# Tuning an antibody against a DUF3301 domain-containing protein

The surface covered by this antibody Fv comprised an exposed beta strand, the turn leading into it, and a largely hydrophobic patch near the end of a helix. It belonged to a DUF3301 domain-containing protein from a Gammaproteobacteria bacterium. The structures and binding effects described here are plausible, but all were computed and none measured.

Target sequence: MNALTFLFALAILVWFWQNSLRFREYAVQKCKTVCRDMDLQLLDETVALHKFTLARDGSRQIKILRRYHFEFSLQGYDRYEGSITFLGQGVDHIQLDHPEGQIIMHHDQIKVLH

Starting antibody: VH: QVQLVQSGAEVKKPGSSVKVSCKASGGFFKIFAISWVRQAPGQGLEWMGWILALLDKTNYAQKFQGRVIITADESSNTAYMELNSLKSEDTAVYYCAKDGSVEIYPSGPSLTLDLDIWGQGTMVTVSS VL: DIVLTQTPLSLPVSLGDQASISCRSSQSVVDSNGDTLFHWYLQKPGQSPKLLIYKVSNRFSGVPDRFSGSGSGTDFTLKISRVEAEDLGVYFCSQTDGNGTATFGAGTKLELK

Co-folded model of the target and the binder:
Amino acid sequence: MNALTFLFALAILVWFWQNSLRFREYAVQKCKTVCRDMDLQLLDETVALHKFTLARDGSRQIKILRRYHFEFSLQGYDRYEGSITFLGQGVDHIQLDHPEGQIIMHHDQIKVLH
Amino acid sequence: QVQLVQSGAEVKKPGSSVKVSCKASGGFFKIFAISWVRQAPGQGLEWMGWILALLDKTNYAQKFQGRVIITADESSNTAYMELNSLKSEDTAVYYCAKDGSVEIYPSGPSLTLDLDIWGQGTMVTVSS
Amino acid sequence: DIVLTQTPLSLPVSLGDQASISCRSSQSVVDSNGDTLFHWYLQKPGQSPKLLIYKVSNRFSGVPDRFSGSGSGTDFTLKISRVEAEDLGVYFCSQTDGNGTATFGAGTKLELK
Repeated sequence: MNALTFLFALAILVWFWQNSLRFREYAVQKCKTVCRDMDLQLLDETVALHKFTLARDGSRQIKILRRYHFEFSLQGYDRYEGSITFLGQGVDHIQLDHPEGQIIMHHDQIKVLH
Repeated sequence: QVQLVQSGAEVKKPGSSVKVSCKASGGFFKIFAISWVRQAPGQGLEWMGWILALLDKTNYAQKFQGRVIITADESSNTAYMELNSLKSEDTAVYYCAKDGSVEIYPSGPSLTLDLDIWGQGTMVTVSS
Repeated sequence: DIVLTQTPLSLPVSLGDQASISCRSSQSVVDSNGDTLFHWYLQKPGQSPKLLIYKVSNRFSGVPDRFSGSGSGTDFTLKISRVEAEDLGVYFCSQTDGNGTATFGAGTKLELK
């Protein structure tokens, strides 16, 4: 492997890693906002990338789909699972799971500054 | 797990109002919708309306529009149904029940109304 | 407004019989997910109604497999393959419209001959 190929591959890996870290911070902030608007407590150390793939949006453009798992609390001492799914830069939907039922919230796409 | 416990039986005079409570055990009141359904003696079920406390949204059956008020108190995990201008034909058992799932769109909530958990019922008798 | 017509209103059976209850809707309604929001309930004497079948054919948790739901469009059927004593009571169908309101059928009383 020549030096140019190695440096190019390394640059791509560093870029991918930095982009993933920035997006996780964005995902945490979106989860915090949604939880605050609904008087739910986000357990923000639990926000973790669960799915990363390609998908088509409603206009048939190919975009990166990212799904983060998180946990939230209703009363401060309980823990429930949720997920937030991004299609490109925008939130596609948020799901809150409970043994007795679930809530799925569909959101408009939101632009993200890089 | 969620259980729905309703207030006790009531006897009311025509023209008065009744307010029935429905307390959700388990502390999950905010995230699910509560419907109210009544059943006159020997009759079928009649859906009255629902409340989704998460969005502070209600929807009422047209038959009861203007007479029924459904509210929720999140601090006590209790939903209320108030029926005004009572008539003898309002004599019924009033149930609260939980919706199985909720989807929320920018245009508003979309409920399946597959009522999976029911309260024990509250008999309301309207007689002079 | 949706009108649900259940037939029969009374269904006398012997234990072990197969039973079939029909519910006809005045309108075909499908939600944005492609689901038909049509449900079946059983109310035993002195009890609150219990969910049996949701979204046409899905058995609710704890419902025996002798219960099955089917149908499409405006015609829906609940079948019980072998009636047991605990199955006696009044069966209600329900449909949710596109405006987030529900309608119940008049009920079918399943009773012993």

HC and LC denote the antibody's heavy and light chains, each numbered sequentially rather than by an antibody scheme. The starting contacts came from the HC, with none from the LC. In CDR-H3, HC V102 and I104 hydrogen-bonded backbone to backbone with the strand carrying target Q102, I104 and H106. In CDR-H1, HC F28 and I31 lay against the patch around target L74 and H98. Each mutant was built on the best design so far, called the baseline, and compared with it.

1. With HC K98->R/Y105->H, the antibody was predicted to grip the target worse. In CDR-H3, HC K98 had rested against target E100 and hydrogen-bonded to its backbone, while HC Y105 had leaned on target H106. Arginine keeps the charge but has a broader tip, and histidine offers a smaller ring. The mutant could not be placed reliably, and neither change could be blamed alone. Both were dropped.

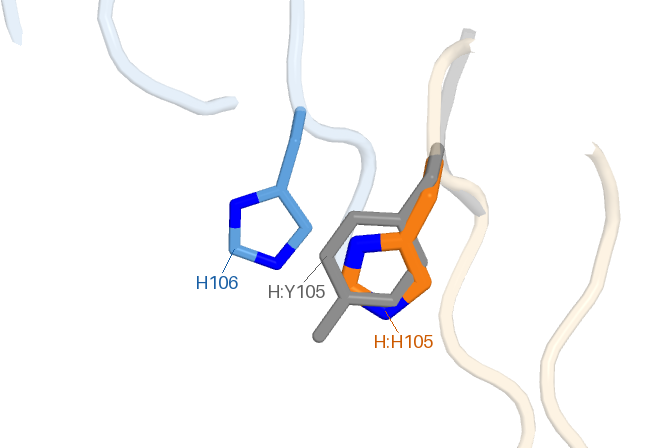
HC Y105->H beside target H106, with the mutant laid onto the earlier pose, the old side chain gray, the new one orange and the target blue. The close-ups each come from a single predicted structure, whose polar contacts are dashed; the text follows the consensus of the predictions, so the two can differ.

2. It seemed from the modelling that HC I31->Y was favorable to binding. The CDR-H1 isoleucine had touched target L74, H98 and I103. Tyrosine gave up target H98, kept the others, reached target M38 and L40, and hydrogen-bonded to the M38 backbone. A long ring with a polar tip probably suited this hydrophobic patch with exposed backbone at its edge. Elsewhere, HC S101 met target Q102 and HC I104 left target I103. This mutant became the baseline.

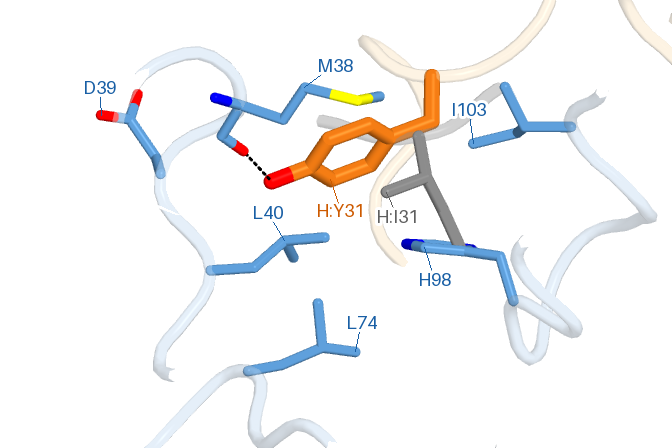
HC I31->Y among target M38, D39, L40, L74, H98 and I103.

3. In the HC Y105->R mutant, the computed hold on the target was weaker. A flexible, charged chain replaced the ring that had lain against target H106. No trustworthy pose emerged to show what arginine did there, and tyrosine stayed.

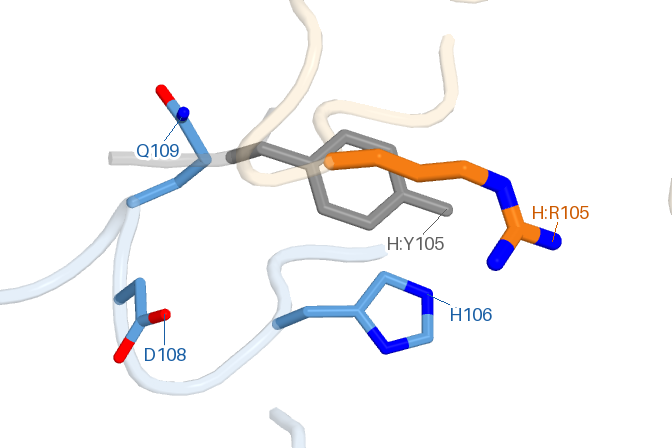
HC Y105->R near target H106, D108 and Q109.

4. HC I104->L was predicted to leave binding about on par with the baseline. Like isoleucine, leucine touched target M105 and made backbone hydrogen bonds to target I104 and H106, as might be expected of a hydrophobic side chain of equal size. A new contact between HC P106 and target Q109 brought no evident benefit, and the change was not kept.

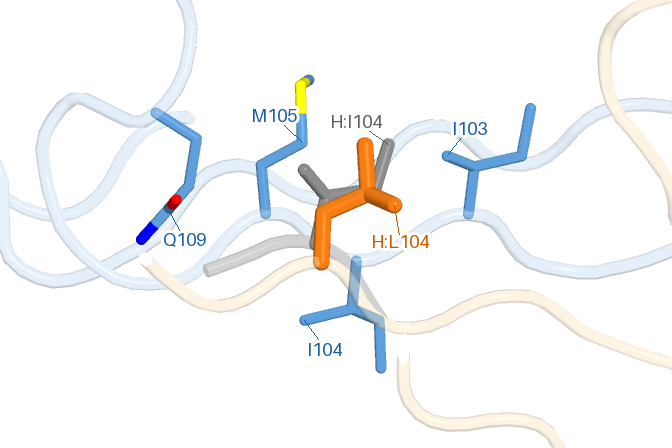
HC I104->L with target I103, I104, M105 and Q109.

5. With HC I104->L/P106->R, the modelled grip was far worse. HC I104 had paired with the target strand, and HC P106, further along CDR-H3, had only grazed target H106 and H107. Because leucine alone had been neutral in this baseline, the loss pointed to the arginine or to the combination. Proline's rigidity may have supported the loop, but the mutant's pose was too uncertain to tell. The baseline stood.

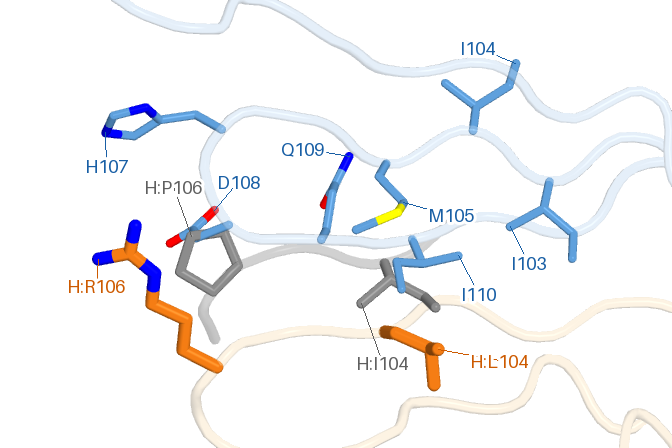
HC I104->L/P106->R alongside target I103 to M105 and H107 to I110.

6. HC E103->F, placed in the baseline, appeared strongly unfavorable to predicted binding. This CDR-H3 glutamate had lain across target I104 and hydrogen-bonded to target H106. Phenylalanine offers a nonpolar surface but no side-chain group to replace that bond, which may explain the loss, although its position could not be established. Glutamate was retained.

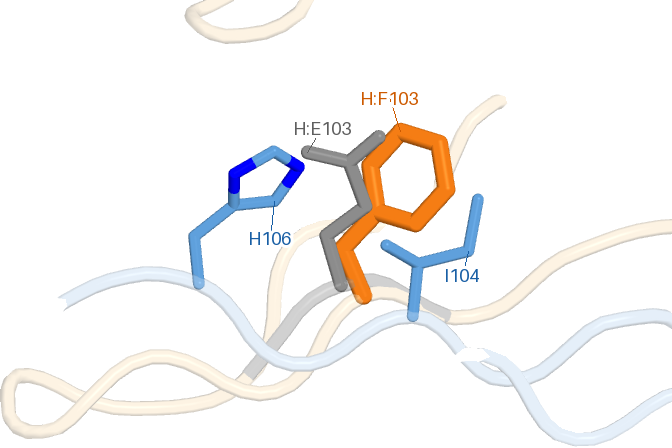
HC E103->F next to target I104 and H106.

7. In the HC G27->S mutant, the predicted hold was stronger. Glycine in CDR-H1 had scarcely reached target E100, whereas serine hydrogen-bonded to it through its own backbone. Serine is less flexible than glycine, so it may have helped by settling the loop into a shape suited to that bond. The change was carried forward.

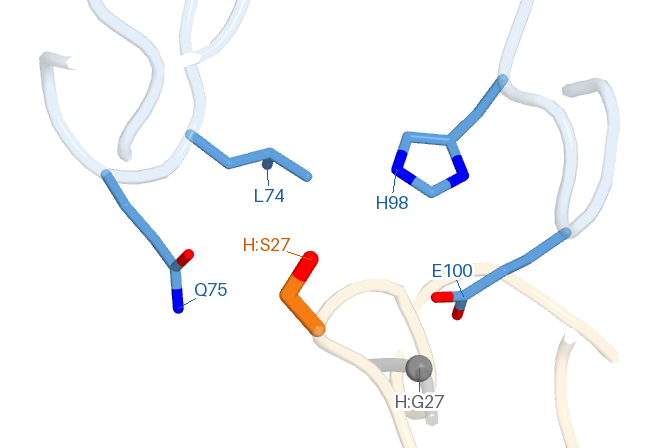
HC G27->S with target L74, Q75, H98 and E100.

8. HC E103->F, tried with HC S27 now present, was expected to bind far more loosely than the baseline. Glutamate had still been touching target I104 and bonding to target H106, and the mutant again lacked a dependable pose. The gain in CDR-H1 evidently did not make this change tolerable, and it was discarded.

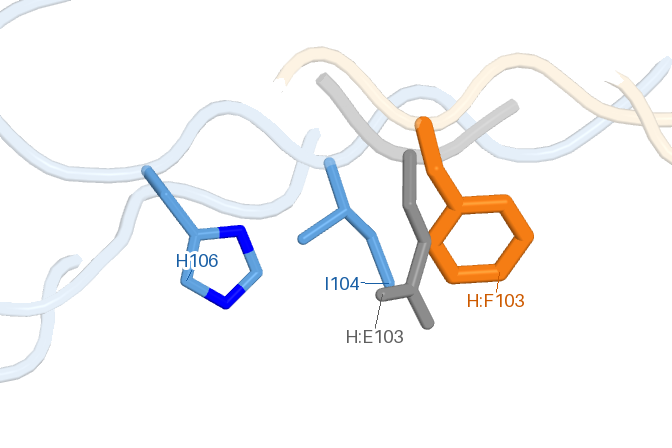
HC E103->F beside target I104 and H106.

9. With HC F28->Y, the antibody gripped the target worse in the model. Phenylalanine had nestled against target H98, E100 and G101, with its backbone bonded to E100. Tyrosine only brushed target H98 and E100, and the bond from HC S27 to target E100 also vanished. The added hydroxyl may have fitted poorly and displaced the loop. New contacts of HC F32 with target H98 and HC L54 with target L113 did not compensate, so phenylalanine stayed.

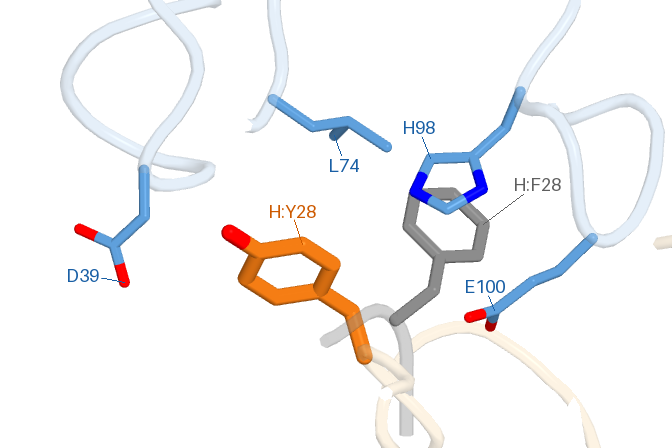
HC F28->Y near target D39, L74, H98 and E100, with the old antibody laid onto the new pose.

10. It seemed that HC I104->N was unfavorable to computed binding. The backbone bonds to target I104 and H106 survived, but the side chain left target M105 for Q109, to which the HC Y105 backbone now bonded. Covering methionine with a nonpolar side chain was probably worth more than these polar contacts. The change was set aside.

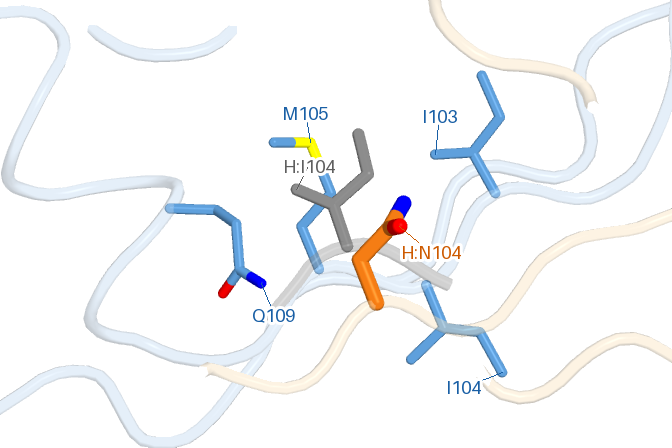
HC I104->N with target I103, I104, M105 and Q109.

11. In the HC I104->L mutant, now built with HC S27, the modelled hold was stronger. Leucine again preserved the backbone pairing and the contact with target M105, and the only addition was between HC Y31 and target L113. The local contacts did not explain why a previously neutral change now helped, though the background may have mattered. Leucine joined the baseline.

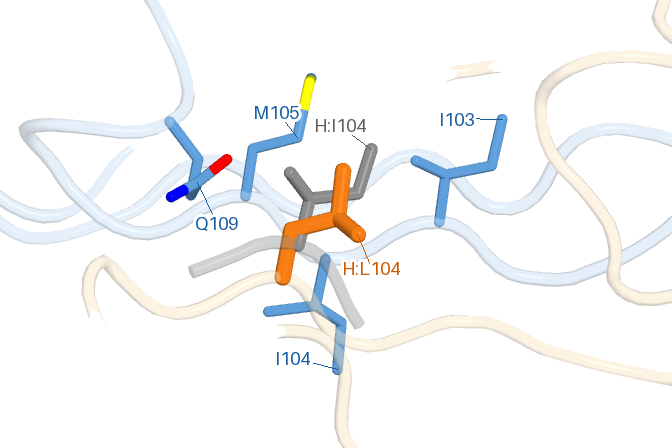
HC I104->L beside target I103, I104, M105 and Q109.

12. HC P106->R was predicted to bind more loosely than the baseline. Proline had only skimmed target H106 and Q109, while arginine lay against target H107 and formed a salt bridge with target D108. These richer contacts did not account for the result. An exposed salt bridge often yields little because water competes for both charges, and losing proline may have slackened the loop. Proline was kept.

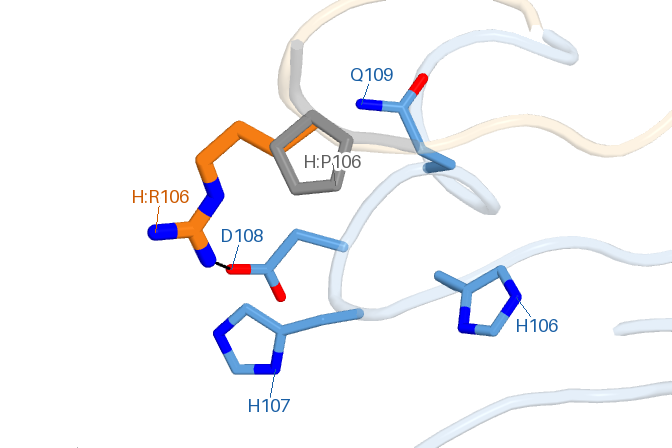
HC P106->R with target H106, H107, D108 and Q109.

13. With HC Y105->R, retried alongside HC S27 and L104, the computed grip was about the same. Arginine rested on target H106 as tyrosine had, and HC P106 also settled against that histidine. Arginine's flat tip can stand in for a ring, although its earlier loss suggested that this depended on the background. The baseline was unchanged.

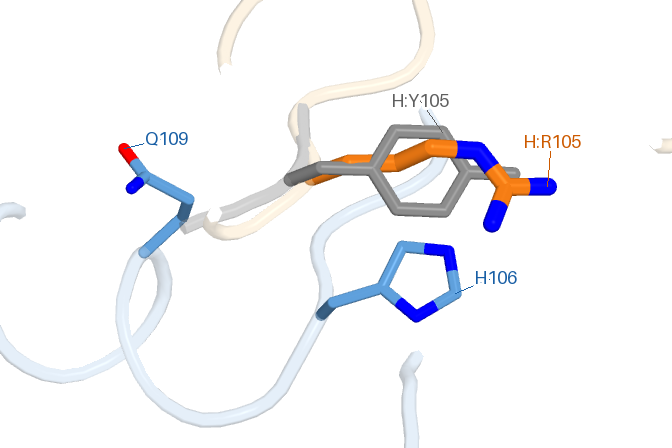
HC Y105->R beside target H106 and Q109.

14. HC Y105->N seemed, in the prediction, unfavorable to binding. Asparagine exchanged tyrosine's packing against target H106 for a hydrogen bond to it. Broad contact with this histidine was apparently more useful here than a bond from a short polar group, and tyrosine remained.

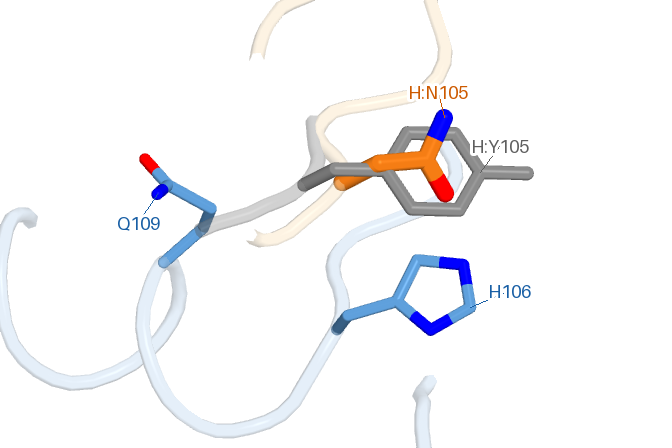
HC Y105->N near target H106 and Q109.

15. In the HC G100->P/S101->T mutant, the predicted hold was stronger. In CDR-H3, proline kept glycine's backbone bond to target Q102, while threonine only grazed target Q102 and I104, where serine had sat against Q102. The pose shifted. HC F28 moved from target M38 and L40 to L74 and G101, HC K30 gained a salt bridge with target D39, and HC Y31 lost target L113. Stiffer residues may have preshaped the loop for strand pairing, but neither was tested alone. Both entered the baseline.

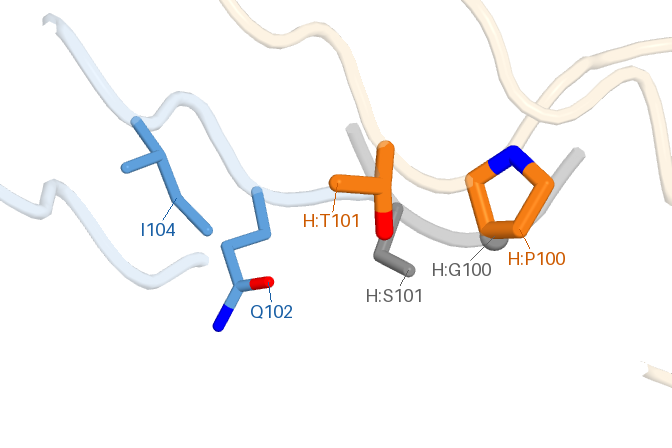
HC G100->P/S101->T with target Q102 and I104.

16. HC L115->F was expected to bind about as well as the baseline. Neither residue made lasting contact with the target from this part of CDR-H3, so the ring presumably had nothing to engage. HC L54 in CDR-H2 picked up target V112 without clear benefit, and the change was not adopted.

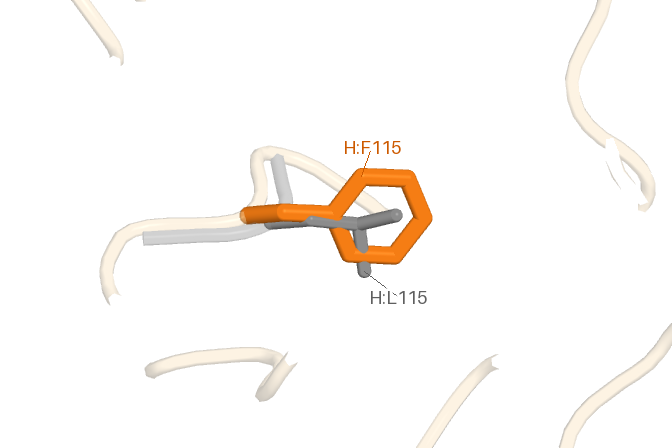
HC L115->F, with no target residue close enough to be drawn.

17. With HC V102->I, the modelled grip was about the same. Both residues bonded to target Q102 and I104 through the backbone, which probably made the extra carbon unimportant. HC L55 and L104 gained contact with target L113, while HC F28 lost target I103 and HC F32 lost target E100. Valine stayed.

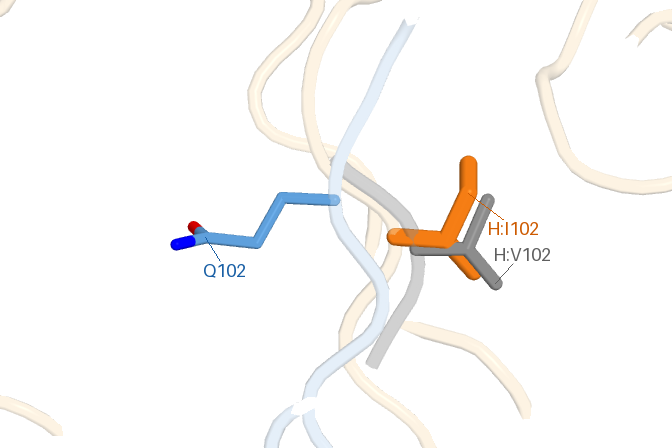
HC V102->I beside target Q102.

The best design overall was mutant 15, carrying HC G27->S/I31->Y/G100->P/S101->T/I104->L and the original LC. It was predicted to bind far better than the starting antibody, and its interface was modelled with confidence.

Final antibody: VH: QVQLVQSGAEVKKPGSSVKVSCKASGSFFKYFAISWVRQAPGQGLEWMGWILALLDKTNYAQKFQGRVIITADESSNTAYMELNSLKSEDTAVYYCAKDPTVELYPSGPSLTLDLDIWGQGTMVTVSS VL: DIVLTQTPLSLPVSLGDQASISCRSSQSVVDSNGDTLFHWYLQKPGQSPKLLIYKVSNRFSGVPDRFSGSGSGTDFTLKISRVEAEDLGVYFCSQTDGNGTATFGAGTKLELK

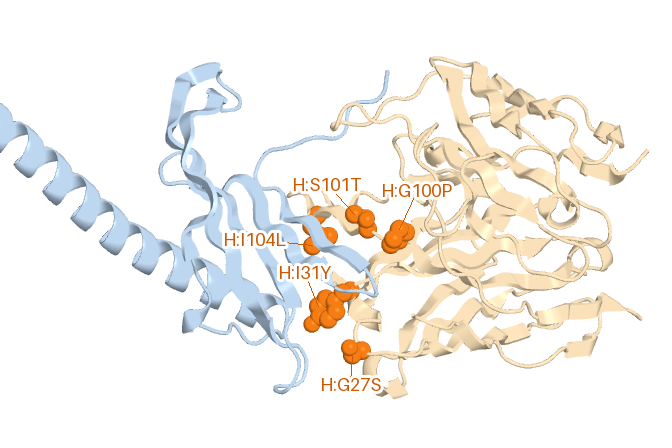
The whole final complex, with the target pale blue, the antibody pale orange and the side chains that differ from the start as orange spheres.

Against this target, the predictions favored a CDR-H3 that paired with the exposed strand, using the backbones of HC P100, V102 and L104 to meet target Q102, I104 and H106. Along that stretch they preferred glutamate at HC 103 to bond with target H106, a nonpolar side chain at HC 104 to cover target M105, and a large one at HC 105, most dependably tyrosine, to rest on target H106. They also favored HC P106 and the HC P100/T101 pair, while HC 102 accepted valine or isoleucine.

In CDR-H1, the predictions favored tyrosine at HC 31 across target M38, L40, L74 and I103, with serine at HC 27 and phenylalanine at HC 28 presenting their backbones to target E100. HC K30 paired with target D39, and HC K98 bonded to the target E100 backbone, though neither was varied alone. The predictions argued against phenylalanine at HC 103, a ring hydroxyl at HC 28, trading packing for short polar side chains at HC 104 or 105, and giving up HC P106 for a salt bridge.